Target, a DUF559 domain-containing protein from Gammaproteobacteria (the sequence may be one domain of it): MTKIYNQKRTKSLRSQLRANMTDPERRLWRYLRKNQLGVKVRRQFGIGRYIVDFYCPAKRLVIEVDGDSHYTEEGMAYDQVRDQYMASLGICVMRFTNQQVMQEMEGVVDVIAAELKK
Starting binder, a 94-residue minibinder: NKEKEEAQRIKEKFMEELAKKIERLKEILKSENASESLKKRAQQILDLFKLLYQLFEKSDNPKFIKELAEDAQDAIEAYKEFIREEEEEKRRRQ

Structure prediction before any mutation:
Amino acid sequence: MTKIYNQKRTKSLRSQLRANMTDPERRLWRYLRKNQLGVKVRRQFGIGRYIVDFYCPAKRLVIEVDGDSHYTEEGMAYDQVRDQYMASLGICVMRFTNQQVMQEMEGVVDVIAAELKK
Amino acid sequence: NKEKEEAQRIKEKFMEELAKKIERLKEILKSENASESLKKRAQQILDLFKLLYQLFEKSDNPKFIKELAEDAQDAIEAYKEFIREEEEEKRRRQ
């Protein structure tokens, strides 16, 4: 049973959100899709209870585009739990800001490509 | 109050389960026979369980406790997969 990976959530939440990438996510996807970096990358992929922006199964790599946000102590705890959960599965997480993706895409793609070659 | 009582029951259930699994992970980390990669994974799961335990212990917010419970369930599934890998590694060393 693969409850952890490639989940099809039984609730409708995932189906309601499936079409809505942010603009930075959509821009980055243009460079990740169609095996352009030599490996398959999936978008809006389920890992445990989380939906991650991009996931490369062959490299156990999550790639996320994070916007600016204000965190409460509980919000910061959620982020810490999420990160530690990914680590517990042997998954590496790369995070880029919206500004990096919108203004420094070449650098973002170069860093991702280097990580995928490891 | 009904929501608070349910949250308290959830909190106690998961804290007890996490505590038991924390002790088993500590035993694996002290083992002289476990590989460095296995010990790295065990430490990562242990850190996650300790974090969840501490967050349960500090929280009285029912909504947050219910979110933690879902995180704990996922963490326990990761632990179960790790234990299967650890058992397989032991068999290969015999």

All structures and binding outcomes here are computed predictions; nothing has been measured in a laboratory.

The modelled site on the target combines a helical stretch from Glu73 to Leu89, strand residues Tyr50 and Arg60, and loop residues near Met1 to Gln7 and around Arg49. The binder meets it with its second and third helices. On helix 2, Leu48, Leu51, Leu52 and Leu55 lie against target residues Ala77, Gln80, Val81, Gln84 and Tyr85, while Arg41 and Gln44 reach the end of the target helix at Ala87 to Leu89. On helix 3, Phe64 sits over target Glu74 and Ala77, and the acids Glu67, Glu70, Asp71 and Asp74 surround target Arg49. Each variant below is built on the best design so far, called the template, which at first is the starting binder.

The Glu70Thr/Asp71Asn/Ala75Met variant changes three helix 3 residues. In the template, Glu70 and Asp71 both form salt bridges with target Arg49, Asp71 also hydrogen-bonds to Tyr50 and rests on Val81, and Ala75 only grazes Tyr85. For this variant, the predicted strength of binding persists, and the template stays. Thr70 and Asn71 keep only light contact, while Met75 now lies against Tyr50, Val81 and Tyr85. The new nonpolar contact may offset the lost charge pairing.

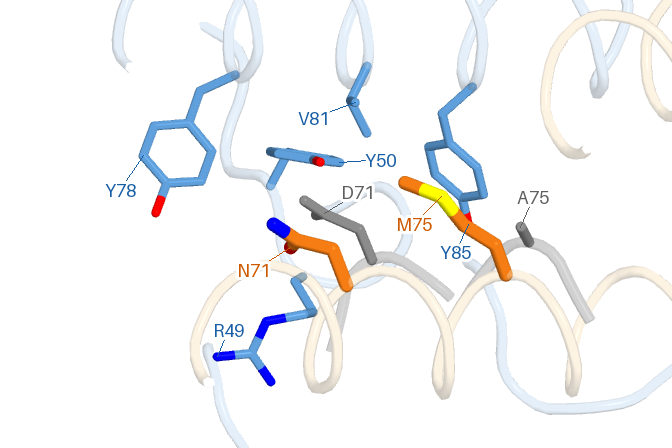
Close-up of Asp71Asn and Ala75Met, with the old side chains in gray, the new ones in orange and target residues Arg49, Tyr50, Tyr78, Val81 and Tyr85 in blue. Each close-up shows one of several predicted models, with close polar atoms joined by dashes; the text goes by what most predictions agree on, which may be fewer bonds.

The Phe64Met/Glu81Arg variant alters both ends of the helix 3 contact. Phe64 covers target Glu74 and Ala77, and Glu81 leans on Ile4. Versus the template, this variant is probably the weaker binder, by a large predicted margin, and it is dropped. The model no longer places the complex reliably, so there are no new contacts to describe. Losing the broad aromatic ring of Phe64 may contribute, but the two mutations cannot be separated.

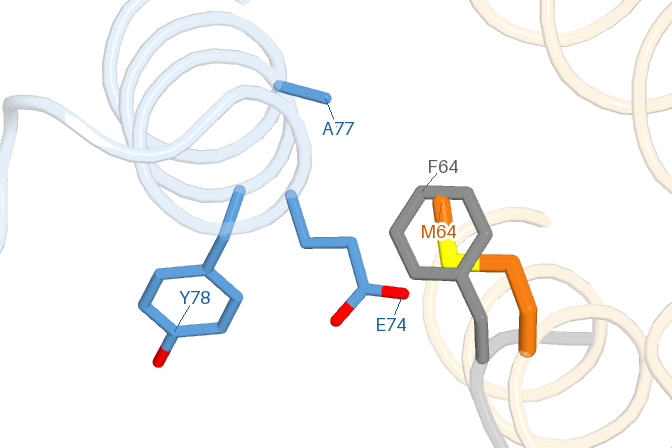
Close-up of Phe64Met with target residues Glu74, Ala77 and Tyr78.

The Gln44Ile/Asp47Gly/Ala78Gln variant touches both helices. Gln44 rests on target Ala87, Asp47 has slight contact with Gln84, and Ala78 sits lightly among Ile4, Tyr85, Ser88 and Leu89. Assessed computationally, the binder underperforms the template, which is kept. Ile44 reaches Ala87 and Ser88, and Gln78 gains hydrogen bonds to Ser88 and contact with Leu89, but Arg41 loses its hydrogen bond to the Ser88 backbone. The gains on paper do not explain the weaker prediction; glycine, which loosens helices, may be part of it.

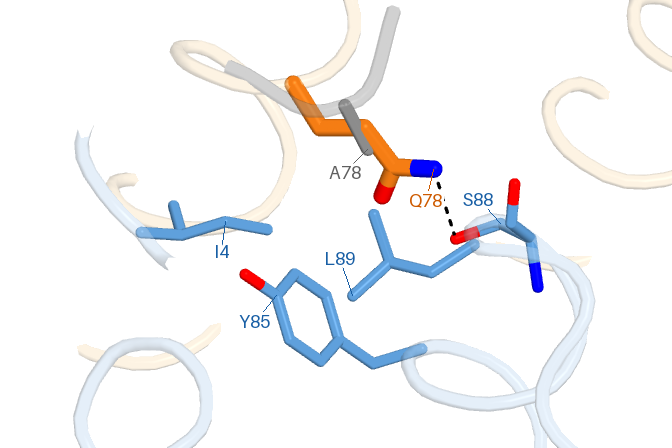
Close-up of Ala78Gln with target residues Ile4, Tyr85, Ser88 and Leu89.

The Leu51Lys/Ala75Tyr variant places a charge on helix 2 and a large ring on helix 3. Leu51 lies against target Gln80 and Val81, and Ala75 just grazes Tyr85. For this variant, the predicted strength of binding shrinks sharply, and the template remains. Again the complex has no dependable modelled arrangement. A lysine charge is a poor substitute for leucine beside Val81, though the tyrosine may be equally to blame.

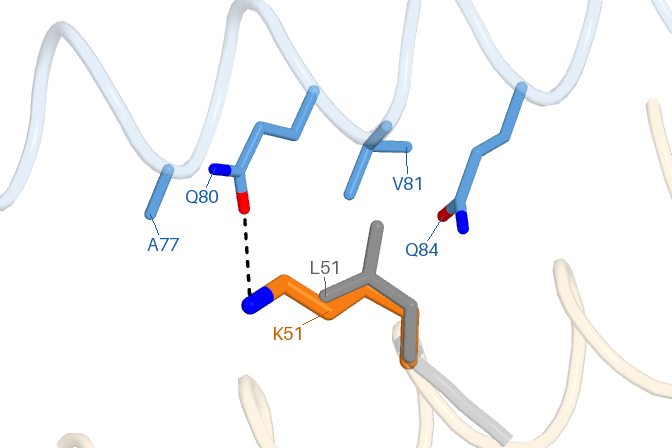
Close-up of Leu51Lys with target residues Ala77, Gln80, Val81 and Gln84.

The Asp71Ala variant is a single mutation on helix 3. Asp71 has a salt bridge with target Arg49, a hydrogen bond to Tyr50 and contact with Val81. Versus the template, this variant is probably the stronger binder, by a plain predicted margin, and it becomes the new template. Ala71 keeps only light contact with Arg49, Tyr50 and Val81, while the backbone of Gln44 gains a hydrogen bond to Gln84. The contact count alone would not suggest this; perhaps burying the aspartate's charge costs more than its bonds return.

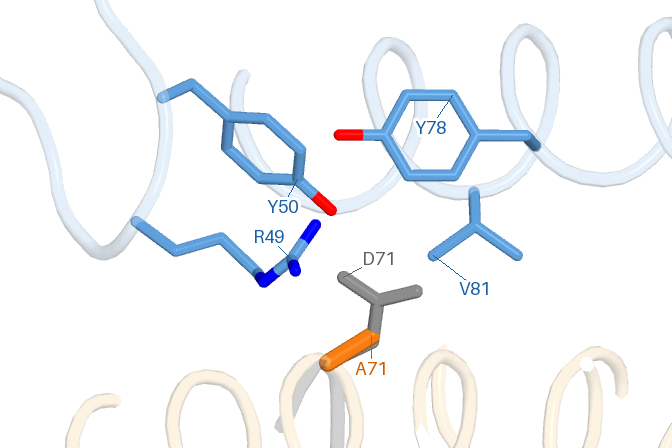
Close-up of Asp71Ala with target residues Arg49, Tyr50, Tyr78 and Val81.

The Glu70Asp variant shortens an acid on helix 3 that forms a salt bridge with target Arg49. Assessed computationally, the binder performs like the template, which is kept. Asp70 holds the same salt bridge, Asp74 adds another to Arg49, and Glu81 settles on Ile4. The negative charge is preserved, which probably explains the small effect.

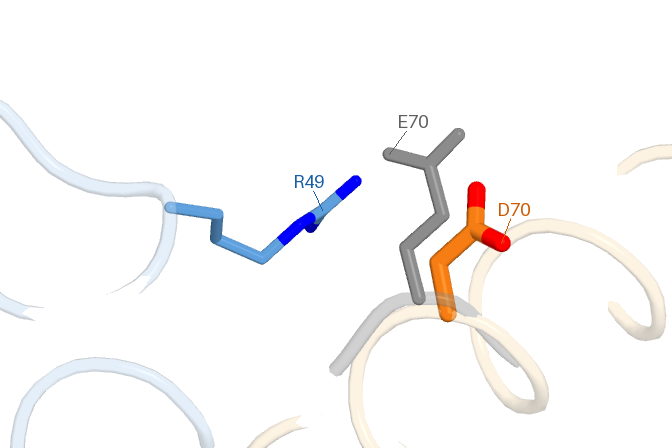
Close-up of Glu70Asp with target residue Arg49.

The Gln44Ser/Ile45Ala/Leu55Pro variant makes three mutations on helix 2. The Gln44 backbone hydrogen-bonds to target Gln84 and its side chain rests on Ala87; Ile45 covers Ser88, and Leu55 covers Ala77. For this variant, the predicted strength of binding shrinks by a large amount, and the template stays. Ser44 keeps Ala87 but loses the bond to Gln84, Ala45 has only slight contact with Ser88, and Pro55 has no lasting contact. Asn61 and Phe64 also lose their contacts with Glu74. Proline commonly disrupts helices, so it is a plausible main cause, though not an isolated one.

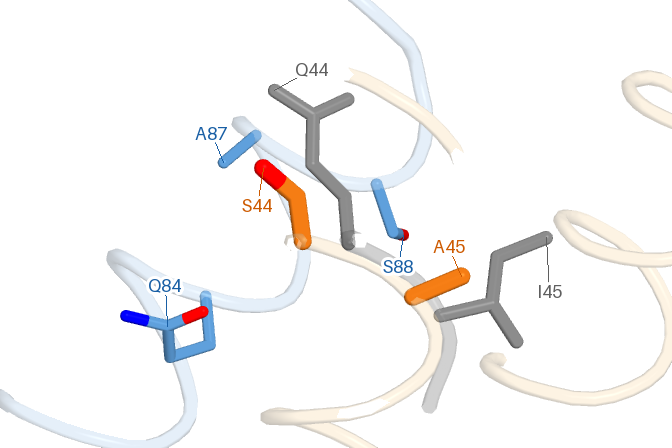
Close-up of Gln44Ser and Ile45Ala with target residues Gln84, Ala87 and Ser88.

The Ile45Leu variant swaps one aliphatic side chain for another where helix 2 meets target Ser88. Versus the template, this variant is probably an equally good binder, so the template is unchanged. Leu45 still covers Ser88, and Gln44 now reaches it too. Similar size and greasiness probably account for the match.

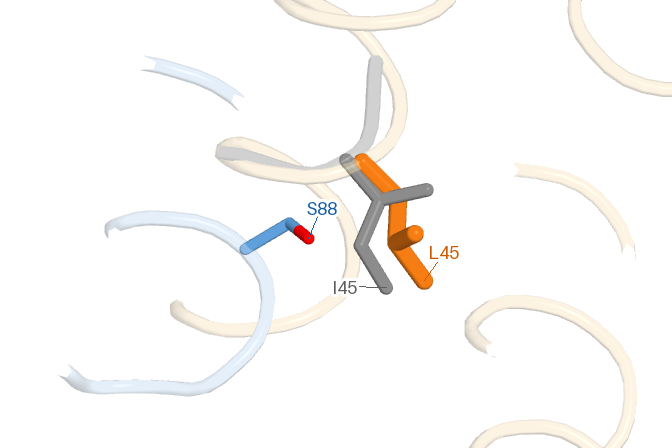
Close-up of Ile45Leu with target residue Ser88.

The Glu70Asp/Ala75Ser variant pairs the shorter acid at position 70 with a small polar residue at 75. Glu70 forms a salt bridge with target Arg49, and Ala75 only grazes Tyr85. Assessed computationally, the binder performs like the template, which is kept. Asp70 retains the salt bridge and Ser75 the light contact, consistent with two mutations that change charge and size very little.

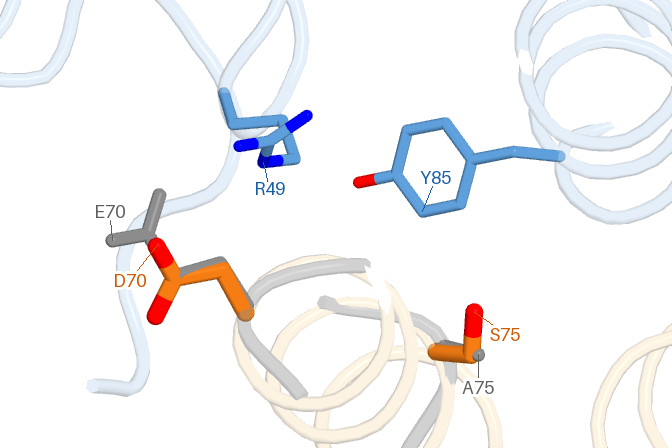
Close-up of Glu70Asp and Ala75Ser with target residues Arg49 and Tyr85.

The Asn61Met/Ala71Glu variant changes the loop before helix 3 and puts an acid back at position 71. Asn61 hydrogen-bonds to target Glu74, and Ala71 has light contact with Arg49, Tyr50 and Val81. For this variant, the predicted strength of binding shrinks greatly, and the template remains. Glu71 forms a salt bridge with Arg49 and a hydrogen bond to Tyr50, yet Met61 only skims Glu74, and Arg41 loses its bond to the Ser88 backbone. Methionine's side chain cannot replace the polar bond to Glu74, which may matter, but the contacts do not explain so large a drop.

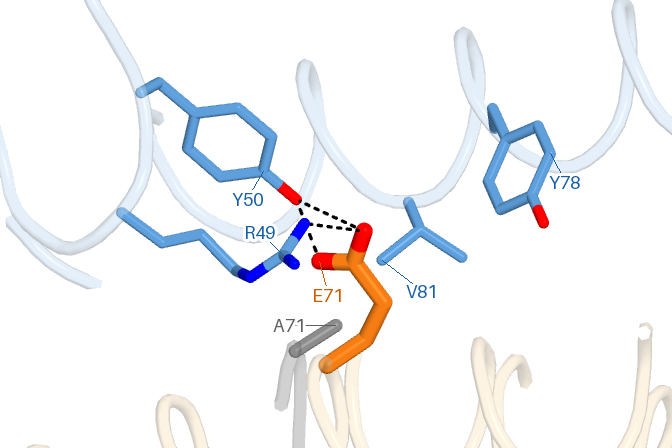
Close-up of Ala71Glu with target residues Arg49, Tyr50, Tyr78 and Val81.

The Glu67Lys/Glu70Gly variant removes two acids from helix 3. Glu67 has no lasting target contact in this template, and Glu70 forms a salt bridge with target Arg49. Versus the template, this variant is probably the stronger binder, by a plain predicted margin, and it becomes the new template. Lys67 lies against Tyr78, the Gly70 backbone hydrogen-bonds to Arg49, and Asp74 gains a salt bridge with Arg49. Arg49 thus keeps an acidic partner without Glu70, which may be why its loss is affordable; the share of each mutation is unknown.

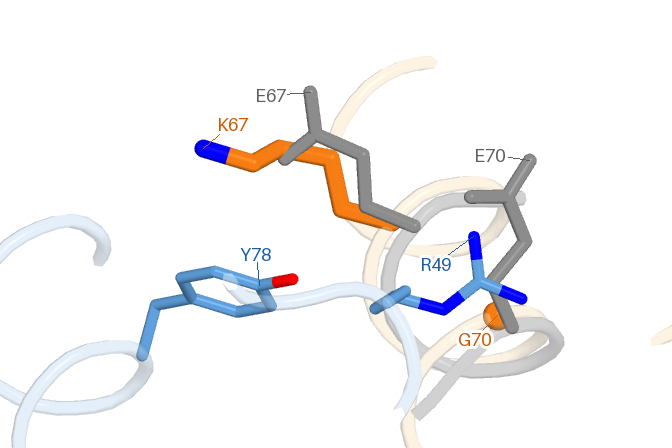
Close-up of Glu70Gly and Glu67Lys with target residues Arg49 and Tyr78.

The Gln44Arg/Glu77Gln variant changes one residue on each helix. The Gln44 backbone bonds to target Gln84 while its side chain rests on Ala87, and Glu77 lies against Thr2. Assessed computationally, the binder performs like the template, which is kept. Arg44 still covers Ala87, Gln77 adds a hydrogen bond to Thr2, and the Leu48 backbone takes up a bond to Gln84. The retained contacts fit the unchanged prediction.

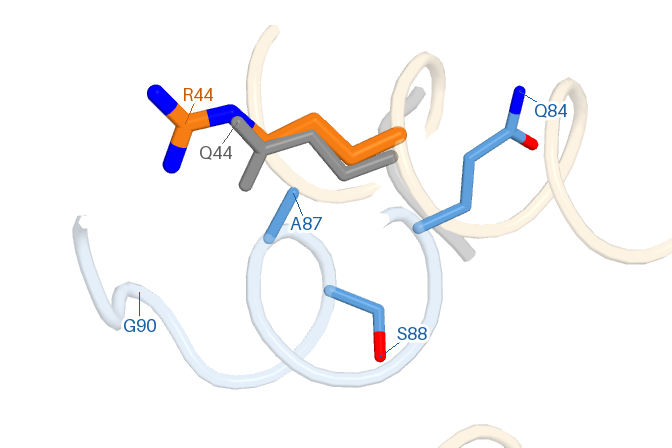
Close-up of Gln44Arg with target residues Gln84, Ala87, Ser88 and Gly90.

The Ala75Leu variant enlarges one small residue on helix 3 that only grazes target Tyr85. For this variant, the predicted strength of binding shrinks by a large amount, and the template stays. Leu75 has merely light contact with Tyr85 and Ser88. Leu48 gains Val81, but Gln44 loses both its backbone bond to Gln84 and its contact with Ala87. The added bulk may disturb the neighbouring helix, although methionine was tolerated here within an earlier triple variant.

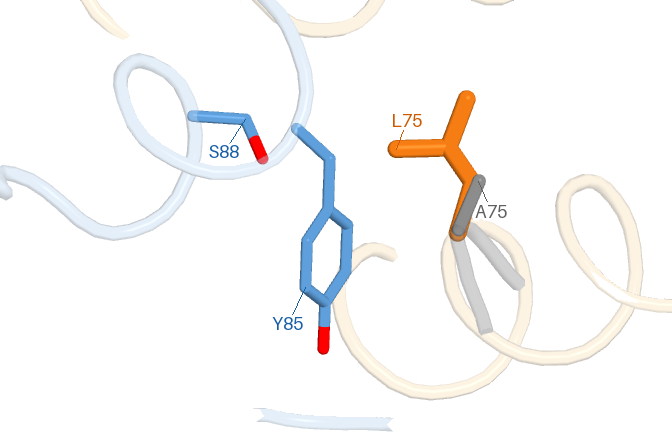
Close-up of Ala75Leu with target residues Tyr85 and Ser88.

The Ile45Val/Gln73Glu/Glu77Asp variant makes three modest mutations. Ile45 has slight contact with target Ser88, Gln73 has slight contact with Arg49, and Glu77 lies against Thr2. Versus the template, this variant is probably the stronger binder, by a plain predicted margin, and it becomes the new template. Val45 sits firmly on Ser88, Glu73 forms a salt bridge with Arg49, and Asp77 keeps Thr2. Arg41 now covers Leu89, though it comes near the positively charged Arg60, and Asp74 gives up a salt bridge with Arg9. The new pairing of opposite charges at Arg49 is a likely contributor, not a proven one.

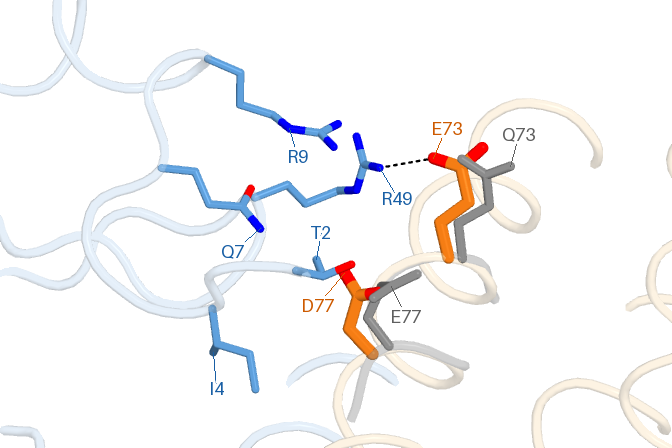
Close-up of Glu77Asp and Gln73Glu with target residues Thr2, Ile4, Gln7, Arg9 and Arg49.

The Arg41Lys/Val45Met/Ala78Ser variant works around the end of the target helix. Arg41 hydrogen-bonds to the Ser88 backbone and covers Leu89 despite its closeness to Arg60; Val45 covers Ser88, and Ala78 covers Leu89. Assessed computationally, the binder underperforms the template, which is kept. Lys41, Met45 and Ser78 all have only light contact here, and the bond to Ser88 is gone. The general loosening fits the weaker prediction, without singling out a mutation.

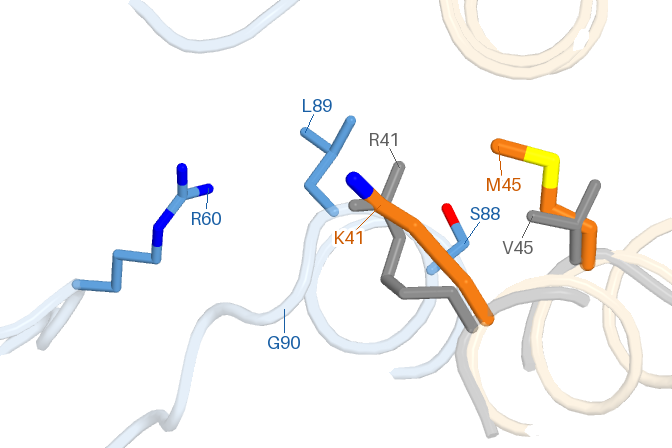
Close-up of Arg41Lys and Val45Met with target residues Arg60, Ser88, Leu89 and Gly90.

The Asp47Asn/Glu81Ile/Arg84Glu variant changes three contacts at the edges. Asp47 lies against target Gln84, Glu81 against Ile4, and Arg84 against Met1. For this variant, the predicted strength of binding persists, and the template remains. Ile81 covers Thr2 and Ile4, while Asn47 and Glu84 have only slight contact. Gln44 loses its hydrogen bonds to Gln84, but the Leu48 backbone gains one. Isoleucine's nonpolar contact may balance the losses.

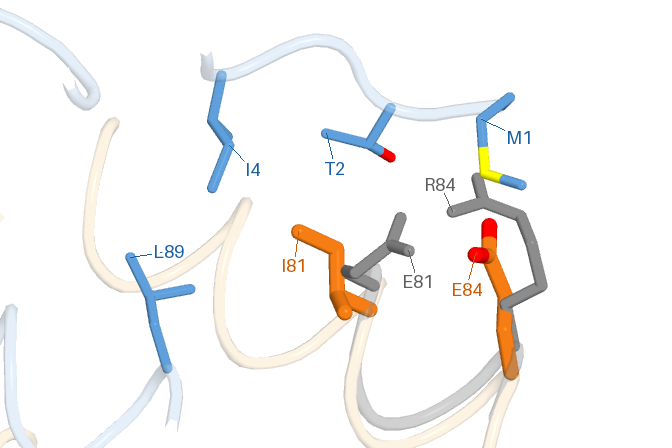
Close-up of Glu81Ile and Arg84Glu with target residues Met1, Thr2, Ile4 and Leu89.

The Glu17Ile/Gln44Ala/Glu86Leu variant includes two positions, 17 and 86, without lasting target contact. Gln44 bonds to target Gln84 through both backbone and side chain and rests on Ala87. Versus the template, this variant is probably an equally good binder, so the template is unchanged. Ala44 loses the side-chain bond but keeps the backbone bond and Ala87, which may be enough.

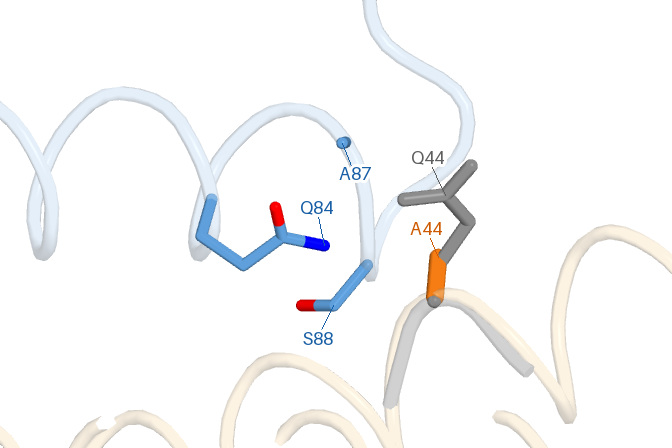
Close-up of Gln44Ala with target residues Gln84, Ala87 and Ser88.

The Asp47Asn/Arg84Glu/Lys90Arg variant again changes Asp47, which lies against target Gln84, and Arg84, which lies against Met1; Lys90 has no lasting contact. Assessed computationally, the binder performs like the template, which is kept. Asn47 touches Gln84 lightly, Glu84 and Arg90 have no lasting contact, and Arg41 is no longer close to Arg60. The altered contacts are peripheral, which may be why little changes.

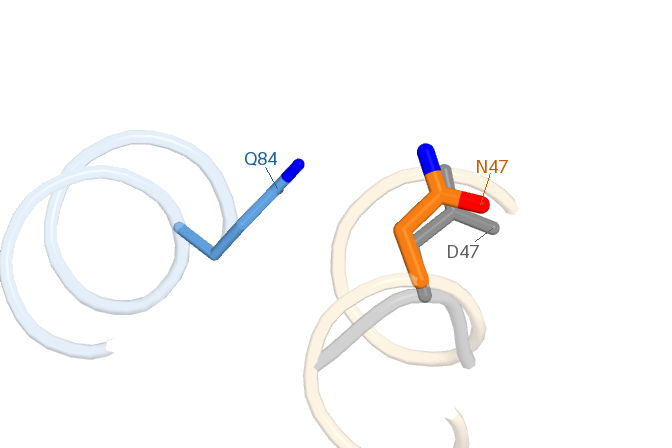
Close-up of Asp47Asn with target residue Gln84.

The best design overall is therefore the template set by Ile45Val/Gln73Glu/Glu77Asp, which also carries Asp71Ala and Glu67Lys/Glu70Gly. It is predicted to bind far more strongly than the starting binder.

Final binder: NKEKEEAQRIKEKFMEELAKKIERLKEILKSENASESLKKRAQQVLDLFKLLYQLFEKSDNPKFIKKLAGAAEDAIDAYKEFIREEEEEKRRRQ

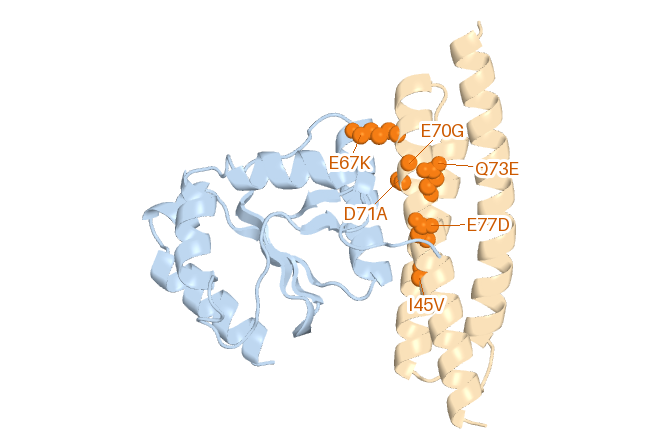
The whole final complex, with the target in pale blue, the binder in pale orange and the side chains that differ from the start shown as orange spheres.

For this target, the predictions favor a greasy helix 2 face: leucines at 48, 51, 52 and 55 against Ala77, Val81 and Tyr85. Lysine at 51 and proline at 55 each appear in a much weaker variant, though never alone; 48 and 52 are untested. Phe64 and Asn61, both near target Glu74, are also best kept, with the same doubt.

Target Arg49 wants acidic partners, but placement matters. Asp74 stays throughout, and Glu73 arrives in an improved variant. Position 70 tolerates several side chains, including glycine. Position 71 favors alanine: removing aspartate helps on its own, and glutamate appears in a much weaker pair. Lys67, facing Tyr78, is supported only alongside Gly70.

Position 75 is best kept small. Alanine and serine suit it, leucine alone is predicted to be very harmful, and methionine is a partial exception. Near Ser88 and Leu89, the predictions favor arginine at 41, a branched aliphatic residue at 45 and alanine at 78, although the alternatives at 41 and 78 were tested only in combinations. Positions 44, 47 and 84 are more forgiving, and 81 accepts glutamate or isoleucine, while arginine there appears only in a failed pair. The broad caution is to avoid bulk at 75, acids at 71, and charge or helix breakers among the helix 2 leucines.